How does an antibody grip a surface where charged side chains, oily rings and exposed backbone sit side by side? That is the problem posed by this site on a Rieske domain-containing protein from Bradymonadales. Covering a polar group strips away its water, so a binder has to offer a replacement partner while also fitting the nonpolar surface next door. All structures and binding effects here are computed estimates, and only experiments could confirm them.

Target sequence: MAGPVVDAVRFVDVAGVDEVVEGEGKIVFVGARRLALFRDGEDVHCIENRCPHAGGFLGLGRVEGCQVRCPRHDWAFDFTTGDCLSDPRYDVRRYPVRVEGGRVLVGVAE

Starting antibody Fv: VH: EVQLVESGGGLVQPGGSLRLSCAASGFTLDYEWIHWVRQAPGKGLEWVGLIKPLAEGTIYDPKFQDRATISADNSKNTAYLQMNSLRAEDTAVYYCARDYEDLLGYWGQGTLVTVSS VL: DIQMTQSPSSLSASVGDRVTITCRASRDILNFLNWYQQKPGKAPKVLIYYANRLLEGVPSRFSGSGSGTDYTLTISSLQPEDFATYYCLQDYSSPYTFGQGTKVEIK

Here is the predicted structure of the unmutated complex.
């Protein structure tokens, strides 16, 4: 089951698209909220940064393909779907992303 | 409008148990995390643990893990902290706090637990 | 566990003084450090997150700085309402840990 997608009411500029590098995550902020960006070719994906297992930062995790592994206990997440591959009860929220004018915009509910 | 109200504190004998409640209003316990933090009289803040109510996932400071249980009842919009084998050093004000946008920005007023013979 | 060492444990200051409080982590916490203010009988209130980002509504006389293991809270011109106890909190790694607090008292 895919993780839930936030129903965006506005989009926030969080990074330049060139700052999101294939093979590694990038932690960005909307207010105090920490989000993790991941690149998959020309697509950029955004999920919650905090691993629901032990609070490790997914944006600092090891990226392999469309998966990131939390640095604390190596739990795996598909950042394109929000699925927790290690335990399907622990899916993470996804945030809509637009790439416009070389900028990454993340959709938020606030 | 957002409120957290702790209850269930009081006087308890050493070796006893307590269940503290954290009733939320103005928001639902969903994708945000609820933390428990305590403060002994005249002392600093001490993190106890947290719960993500939707997934019922919990994380504890290891010093509490064998005698503390954090839970939630989403139908009552309430989180709980159960503490067992209480000792005098567990005397503290216990706060619950809402982890909103990755920040402990909304705290209850606290409930005092006194452990004394 | 990450230990947070806060100093001083207390200080006396006058209205208008510049106040500096430091917090040292036992290892790099990558700027995941927050500053809280607590007045007697009240719950803590967050002032600064991610080392140097001021929460909306917090007066601009408060500022945060530092990186790695060493962090500082500065109050540029102390006001009467700033007499309180201040705590740092690392939220980089569970268990989350607070510094032991700094009590700021009126001289």
């Amino acid at each position: 089951m895919a993780g839930p997608v936030v129903d965006a009411v506005r989009f926030v500029d969080v990074a330049g698209v060139d700052e999101v590098v294939e093979g590694e995550g990038k932690i960005v902020f909307v207010g105090a909220r920490r989000l993790a960006l991941f690149r998959d070719g020309e697509d950029v994906h955004c999920i919650e940064n905090r691993c629901p297992h032990a609070g490790g930062f997914l944006g600092l995790g090891r990226v392999e393909g469309c998966q990131v592994r939390c640095p604390r206990h190596d739990w795996a997440f598909d950042f394109t779907t929000g699925d927790c591959l290690s335990d399907p009860r622990y899916d993470v929220r996804r945030y809509p992303v637009r790439v416009e004018g070389g900028r990454v915009l993340v959709g938020v509910a606030e | 409008e957002v409120q957290l109200v702790e209850s269930g504190g009081g006087l308890v004998q050493p070796g006893g148990s307590l269940r503290l409640s954290c009733a939320a209003s103005g928001f639902t316990l969903d994708y945000e995390w609820i933390h428990w933090v305590r403060q002994a009289p005249g002392k600093g803040l001490e993190w106890v643990g947290l719960i993500k109510p939707l997934a019922e996932g919990t994380i504890y400071d290891p010093k509490f893990q064998d005698r503390a249980t954090i839970s939630a009842d989403n139908s009552k919009n309430t989180a709980y902290l159960q503490m067992n084998s209480l000792r005098a050093e567990d005397t503290a004000v216990y706060y619950c706090a809402r982890d909103y946008e990755d920040l402990l920005g909304y705290w209850g007023q606290g409930t005092l637990v006194t452990v004394s013979s | 566990d990450i230990q947070m060492t806060q100093s001083p444990s207390s200080l006396s200051a006058s209205v208008g003084d510049r106040v500096t409080i430091t917090c040292r982590a036992s290892r790099d916490i990558l700027n995941f450090l927050n500053w809280y203010q607590q007045k007697p009988g009240k719950a803590p209130k967050v002032l600064i997150y991610y080392a140097n980002r001021l929460l909306e509504g917090v007066p601009s006389r408060f500022s945060g700085s530092g990186s790695g293991t060493d962090y500082t809270l500065t109050i540029s011109s102390l006001q009467p309402e700033d007499f309180a106890t201040y705590y740092c909190l690392q939220d980089y790694s569970s268990p989350y840990t607070f510094g032991q607090g700094t009590k700021v008292e009126i001289k």

Numbering runs sequentially along each chain, without an antibody scheme. Binder residues are marked heavy or light, and all others belong to the target. Each step compares a variant with the reference, the best design so far.

## Step 1: Heavy L103I

Does heavy L103I, in CDR-H3, compromise binding?

Result: Yes, predicted binding is compromised. Heavy Leu103 rests against target Ala32, which isoleucine only grazes. Heavy Asp102 gains contact with Arg50, but hydrogen bonds to the backbone of Arg33 and Arg34 disappear, as does the packing of light Tyr49 against Gly31. Branching closer to the backbone may unsettle the loop. The starting design remains the reference.

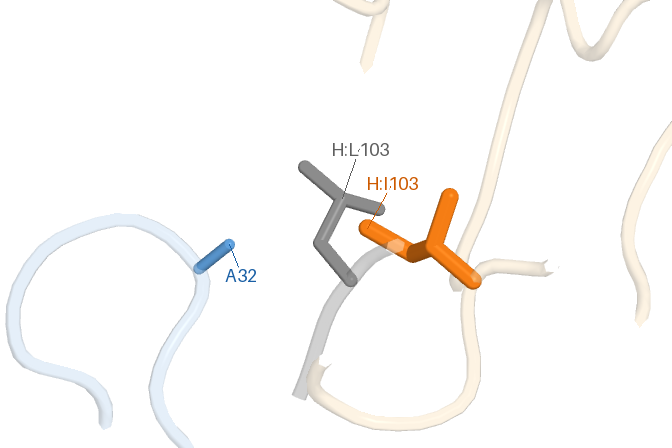
Heavy L103I beside target Ala32, with the old side chain in gray, the new one in orange and the target in blue. Throughout, dashed lines are the polar contacts of just the one model drawn; a bond that most other predictions lack is treated as absent in the text.

## Step 2: Heavy L103M

Does heavy L103M, at the same position, help or hurt?

Result: It is predicted to hurt. The variant cannot be placed reliably on the target, so the fate of the Ala32 contact is unknown. Since isoleucine and methionine both fall short, leucine's shape probably matters beyond its hydrophobicity, and it stays.

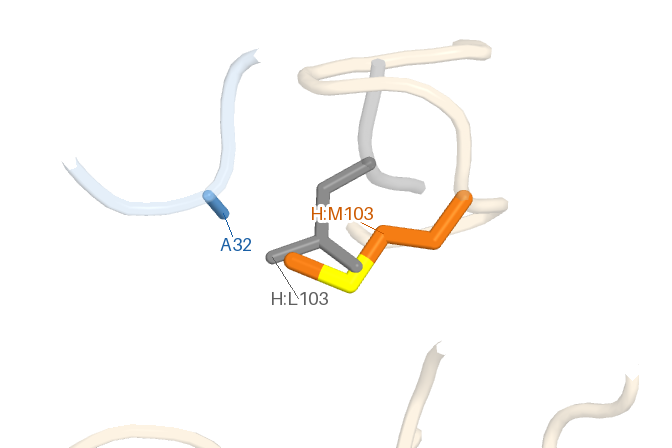
Heavy L103M with target Ala32.

## Step 3: Heavy D99S + light D91V

What does heavy D99S + light D91V do to target engagement?

Result: Predicted engagement is far weaker. In the reference, heavy Asp99 in CDR-H3 forms a salt bridge with target Arg50, and light Asp91 in CDR-L3 does the same with Arg34. Neither serine nor valine can pair with a charge that way, which is the likely cost. The variant has no dependable structure, and the loss cannot be divided between the edits. Both aspartates stay.

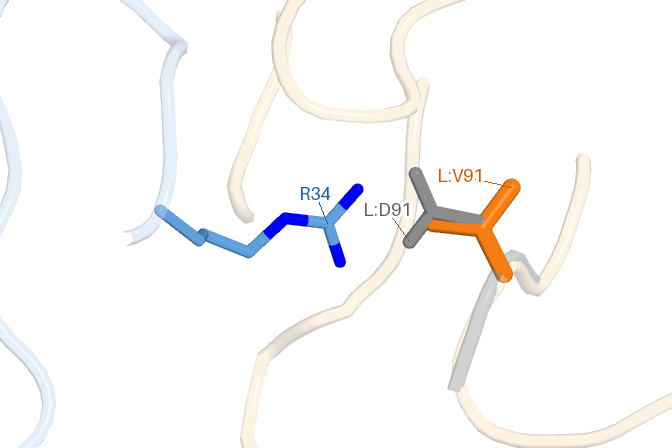
Light D91V with target Arg34, overlaid on the reference pose.

## Step 4: Light F32W + light D91S

Is the binder improved by light F32W + light D91S?

Result: It appears not; predicted binding worsens sharply. Light Phe32 in CDR-L1 lies against target Arg34 and Phe57, so this pair enlarges a ring beside Arg34 while removing that arginine's acidic partner. Crowding, lost charge or both could be responsible, but the modelled complex is too uncertain to say. Neither edit is kept.

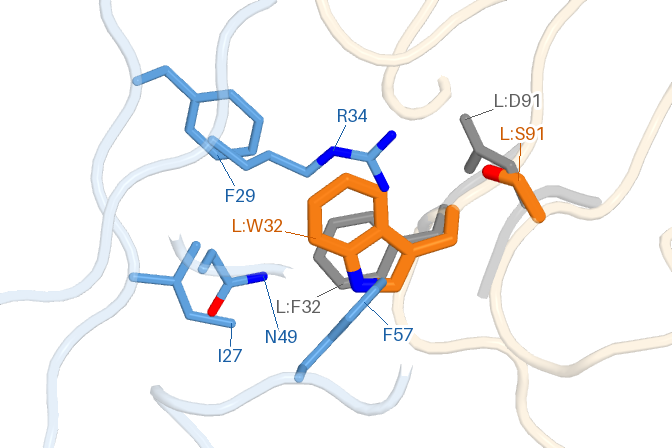
Light F32W + light D91S overlaid on the reference pose, with target Ile27, Phe29, Arg34 and Phe57.

## Step 5: Heavy Y31Q + light L30W

Does heavy Y31Q + light L30W compromise binding?

Result: Yes, binding is expected to weaken. Heavy Tyr31 in CDR-H1 leans on target Pro4 and Arg93, while light Leu30 in CDR-L1 just brushes Leu60. The edits take a ring from one place and add a bulky one at another. With no trustworthy placement of the variant, the cause remains open, and both are dropped.

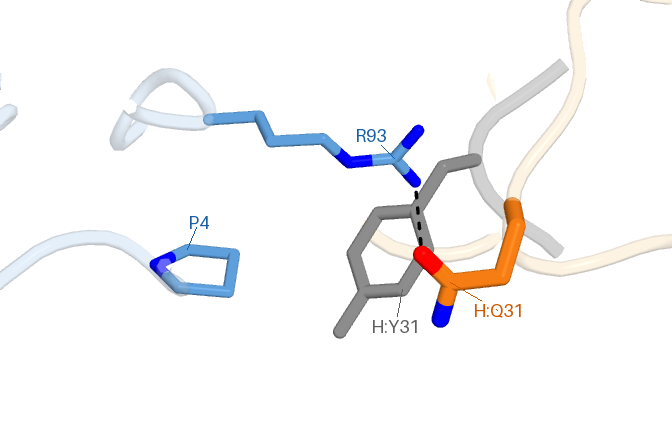
Heavy Y31Q with target Pro4 and Arg93.

## Step 6: Heavy D102E + light Y50M

Does heavy D102E + light Y50M help or hurt?

Result: It hurts predicted binding badly. Heavy Asp102 in CDR-H3 nestles against target Arg33 and Arg34, hydrogen-bonds with Arg34 and forms a salt bridge with Arg50. Light Tyr50 in CDR-L2 covers Phe29. Glutamate may be too long for that network, and methionine lacks tyrosine's flat face, but no reliable structure supports either explanation. The reference holds.

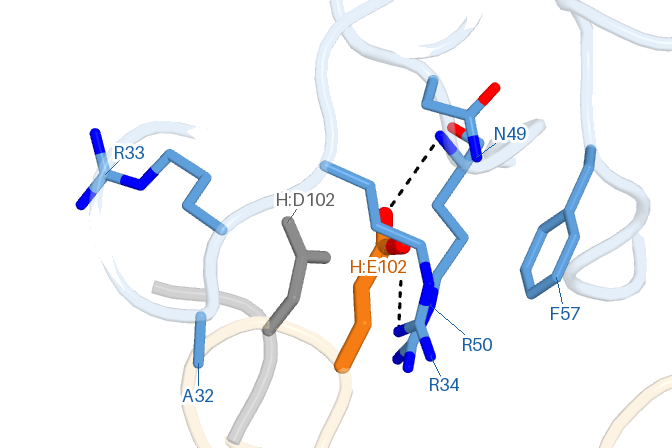
Heavy D102E among target residues including Arg33, Arg34 and Arg50.

## Step 7: Heavy D102K

What is the consequence of heavy D102K for target engagement?

Result: Computed engagement is far weaker. The edit puts a longer, positive side chain where an acid pairs with target Arg50. Repulsion from the nearby arginines plausibly adds to a poor fit, although the variant's position on the target is unresolved. Aspartate stays.

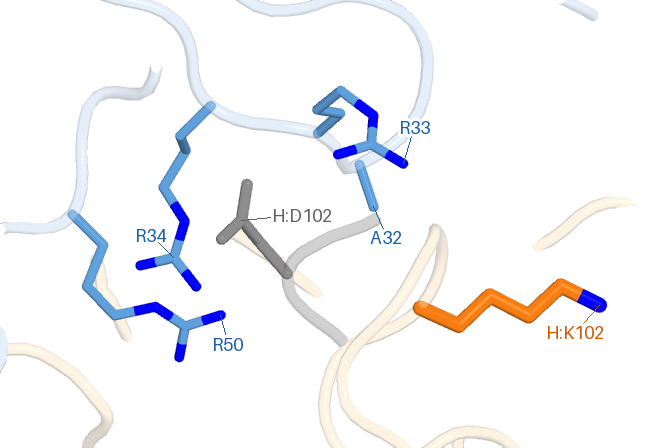
Heavy D102K overlaid on the reference pose, with target Ala32, Arg33, Arg34 and Arg50.

## Step 8: Heavy E101D

Is the binder improved by heavy E101D, in CDR-H3?

Result: It appears not; predicted binding hardly changes. Heavy Glu101 lies against target Arg33 and shares a backbone hydrogen bond with it, but sits near the like charge of Glu110. Aspartate keeps those Arg33 contacts, adds a salt bridge to it and touches Ala32. These apparent gains bring no net advantage, so the edit is not carried forward.

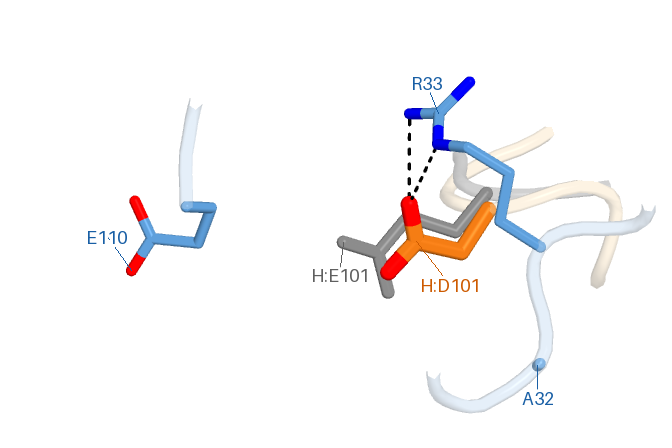
Heavy E101D with target Ala32, Arg33 and Glu110.

## Step 9: Heavy A55P

Does heavy A55P, in CDR-H2, compromise binding?

Result: It doesn't; it strengthens predicted binding. Alanine contacts target Tyr90, whereas proline reaches Arg89 as well, and the backbone of heavy Glu56 gains a hydrogen bond to Tyr90. Proline's ring restricts the backbone and may hold the loop in a shape that suits this patch. This variant becomes the reference.

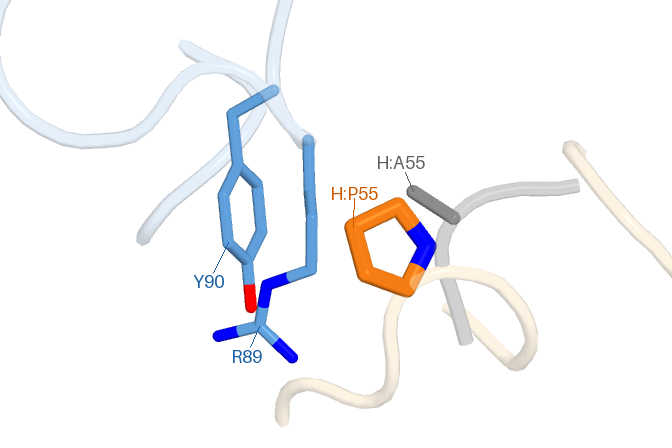
Heavy A55P with target Arg89 and Tyr90.

## Step 10: Heavy L54H

Does heavy L54H, next door in CDR-H2, help or hurt?

Result: It is predicted to help. Leucine has no consistent contact with the target, and histidine only skims Arg89. Heavy Lys52 gains a hydrogen bond to the backbone of target Pro52, while heavy Trp33 loses its contact with that proline and heavy Glu56 loses its bond to Tyr90. This mixed exchange does not clearly explain the gain. The edit joins the reference.

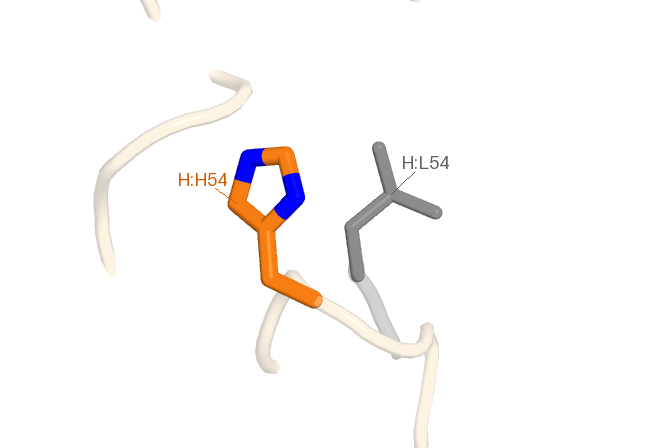
Heavy L54H, with no target residue near enough to be drawn.

## Step 11: Heavy E101Q + light S93D

What does heavy E101Q + light S93D do to target engagement?

Result: Predicted engagement is far stronger. Light Ser93 in CDR-L3 scarcely reaches target Arg72, whereas aspartate forms a salt bridge with it, although the backbone of light Ser94 loses its hydrogen bond to that arginine. In the current reference, heavy Glu101 has a salt bridge with Arg33. Glutamine exchanges this for a backbone-to-backbone hydrogen bond and still lies against Arg33.

The new charge pair may help, and so may removing a negative charge near target Glu110. Neither edit is tested alone, so the credit cannot be assigned. Both enter the reference.

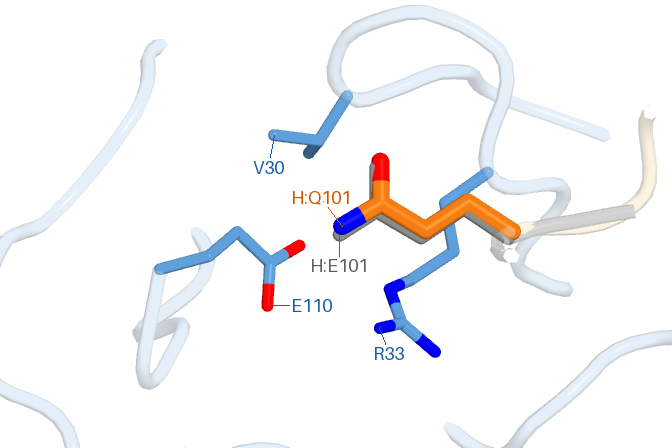
Heavy E101Q with target Val30, Arg33 and Glu110.

## Step 12: Heavy D102Q + light S94E

Is the binder improved by heavy D102Q + light S94E?

Result: It appears not; modelled binding is much worse. Light Glu94 in CDR-L3 replaces serine's hydrogen bond to target Arg72 with a salt bridge. Heavy Gln102, however, merely rests against Arg50, without aspartate's salt bridge or its hold on Arg34. The binder shifts, losing packing at target Pro52 and Ala32 and the backbone bond to Arg33. A disrupted CDR-H3 network is a plausible cause, though either edit could contribute. Both are dropped.

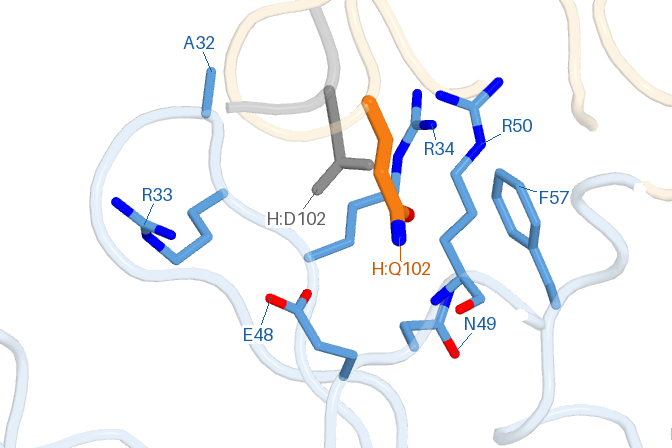
Heavy D102Q among target residues including Arg33, Arg34 and Arg50.

## Step 13: Light Y92M

Does light Y92M, in CDR-L3, compromise binding?

Result: No, predicted binding is intact and about the same. Methionine sits against target Phe57 as tyrosine does. The position's backbone hydrogen bond to Arg72 goes, while heavy Gln101 gains a hydrogen bond to Glu110. Nonpolar contact with Phe57 seems to be enough here, with or without a ring. The reference keeps tyrosine.

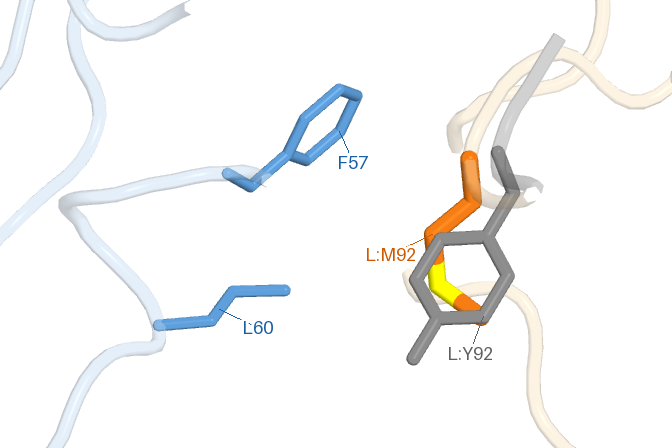
Light Y92M with target Phe57 and Leu60.

## Step 14: Heavy K52R + heavy Q101E

Does heavy K52R + heavy Q101E help or hurt?

Result: It is predicted to hurt a great deal. In CDR-H2, arginine still touches target Pro52 but lacks lysine's hydrogen bond to its backbone. Heavy Glu101 keeps glutamine's contacts with Arg33 while returning an acid to the neighborhood of Glu110. Either change could be costly, and new contacts from heavy Tyr31 to Pro4 and light Tyr96 to Arg50 do not compensate. The reference is unchanged.

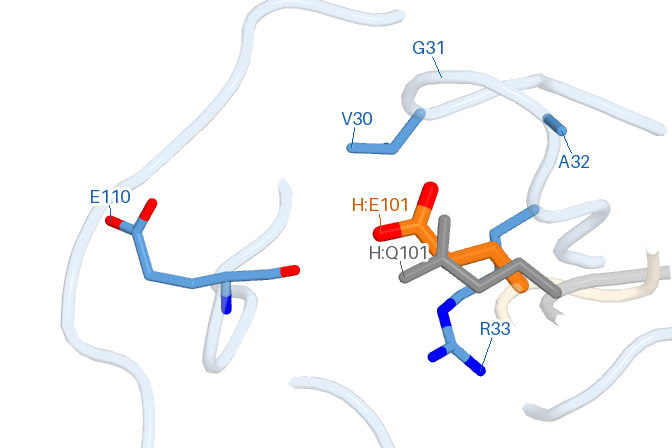
Heavy Q101E among target residues including Ala32, Arg33 and Glu110.

## Step 15: Light D91E

How does light D91E affect target engagement?

Result: Engagement is expected to be far weaker. Glutamate preserves the salt bridge with target Arg34, and the backbone of heavy Asp102 even gains a hydrogen bond to that arginine, so the contacts do not explain the loss. The extra methylene may be hard to accommodate without strain. Aspartate stays.

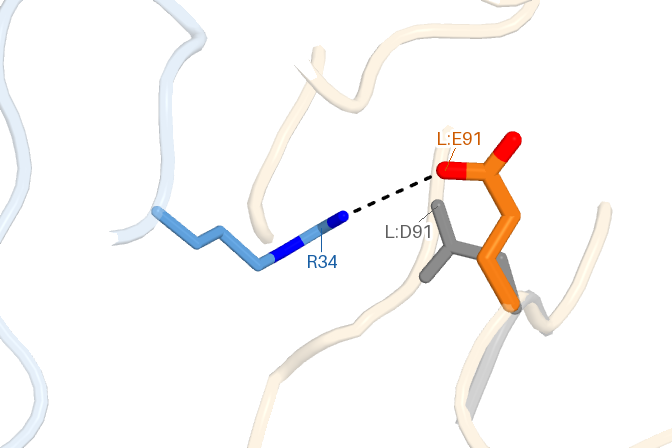
Light D91E with target Arg34.

## Step 16: Light R53L

Is the binder improved by light R53L, in CDR-L2?

Result: It appears not; predicted binding falls steeply. Light Arg53 lies against target Phe29, while leucine makes no lasting contact with the target. Arginine's long chain and flat, charged tip can suit an aromatic ring, and leucine is probably too short to reach this one. Arginine is retained.

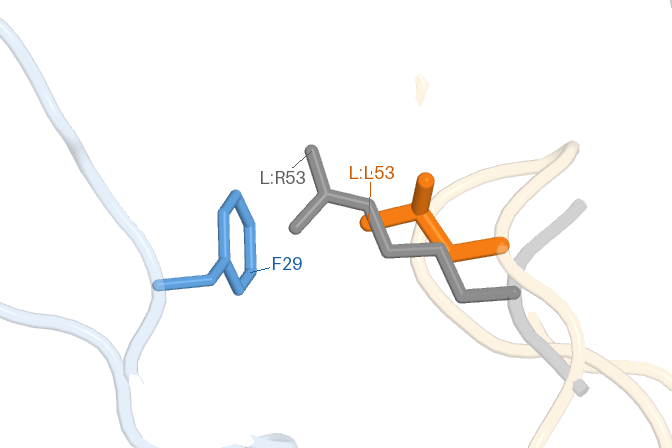
Light R53L with target Phe29.

## Step 17: Light F32Y + light Y92F

Does light F32Y + light Y92F compromise binding?

Result: No, computed binding is essentially unchanged. Light Tyr32 keeps contact with target Arg34 and Phe57 and trades Ile27 for Phe29. Light Phe92 stays on Phe57 and adds Leu60, but loses the backbone bond to Arg72. Both positions keep their rings, which may be why the pair is tolerated. The reference stays as it is.

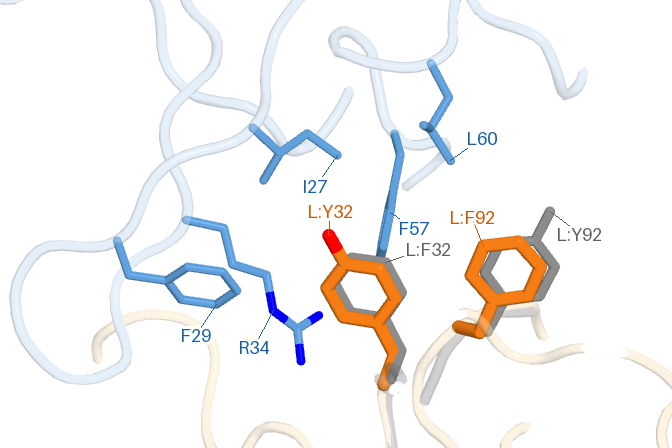
Light F32Y + light Y92F with target Ile27, Phe29, Arg34, Phe57 and Leu60.

## Step 18: Heavy P55I + light L30Q

Does heavy P55I + light L30Q help or hurt?

Result: It hurts predicted binding severely. Heavy Ile55 touches target Arg89 and Tyr90, where proline in the current reference touches only Tyr90. Light Gln30, like leucine, just grazes Leu60, and heavy Tyr31 gains contacts with target Pro4, Asp91 and Arg93. None of this accounts for the drop. Losing proline's rigidity might, but the light-chain edit cannot be excluded. Neither is kept.

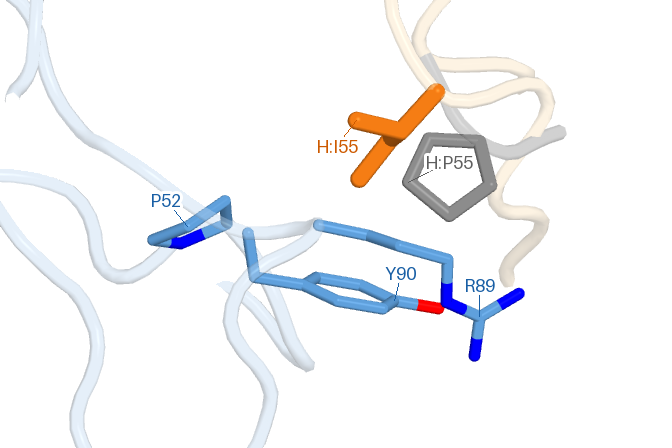
Heavy P55I with target Pro52, Arg89 and Tyr90.

## The resulting design

The best design of the series carries heavy L54H + heavy A55P + heavy E101Q + light S93D. Its predicted binding is far better than that of the start, and its interface is modelled with confidence.

Final sequence: VH: EVQLVESGGGLVQPGGSLRLSCAASGFTLDYEWIHWVRQAPGKGLEWVGLIKPHPEGTIYDPKFQDRATISADNSKNTAYLQMNSLRAEDTAVYYCARDYQDLLGYWGQGTLVTVSS VL: DIQMTQSPSSLSASVGDRVTITCRASRDILNFLNWYQQKPGKAPKVLIYYANRLLEGVPSRFSGSGSGTDYTLTISSLQPEDFATYYCLQDYDSPYTFGQGTKVEIK

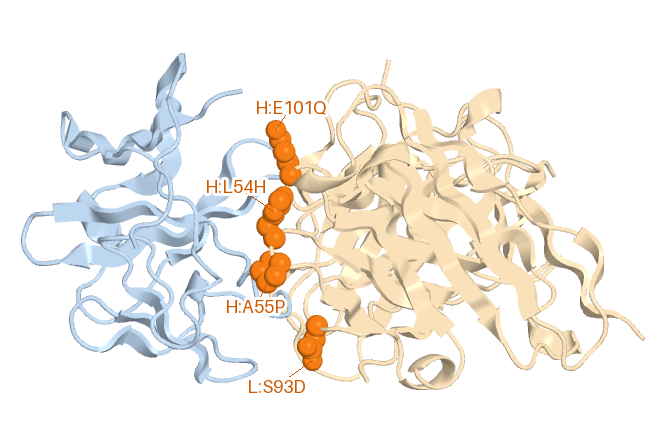
The whole final complex, with the target in pale blue, the binder in pale orange and the side chains that differ from the start as orange spheres.

## What this target wants

The predictions favor short acids facing the target's arginines: heavy Asp99 and heavy Asp102 at Arg50, light Asp91 at Arg34, and light Asp93 at Arg72. Single edits support heavy Asp102 and light Asp91, while the evidence for the others comes from pairs. An acid is not preferred everywhere, since the best design has neutral heavy Gln101 beside Arg33 and Glu110.

Around these charges, the predictions favor heavy Leu103 on Ala32, light Arg53 on Phe29 and heavy Pro55 on Tyr90, with heavy His54 helping for unclear reasons. The best design also keeps heavy Lys52 bonded to the backbone of target Pro52, and light Tyr50 against Phe29. The patch around Phe57 looks more forgiving, accepting methionine or an aromatic ring at light position 92 and, in one paired variant, tyrosine at light position 32.

The changes to avoid, by these estimates, are removing, reversing or lengthening the acids that face Arg34 and Arg50, reshaping heavy Leu103, and replacing light Arg53 with a shorter hydrophobic residue. At this site, a conservative substitution or an added contact is no guarantee of equal predicted binding.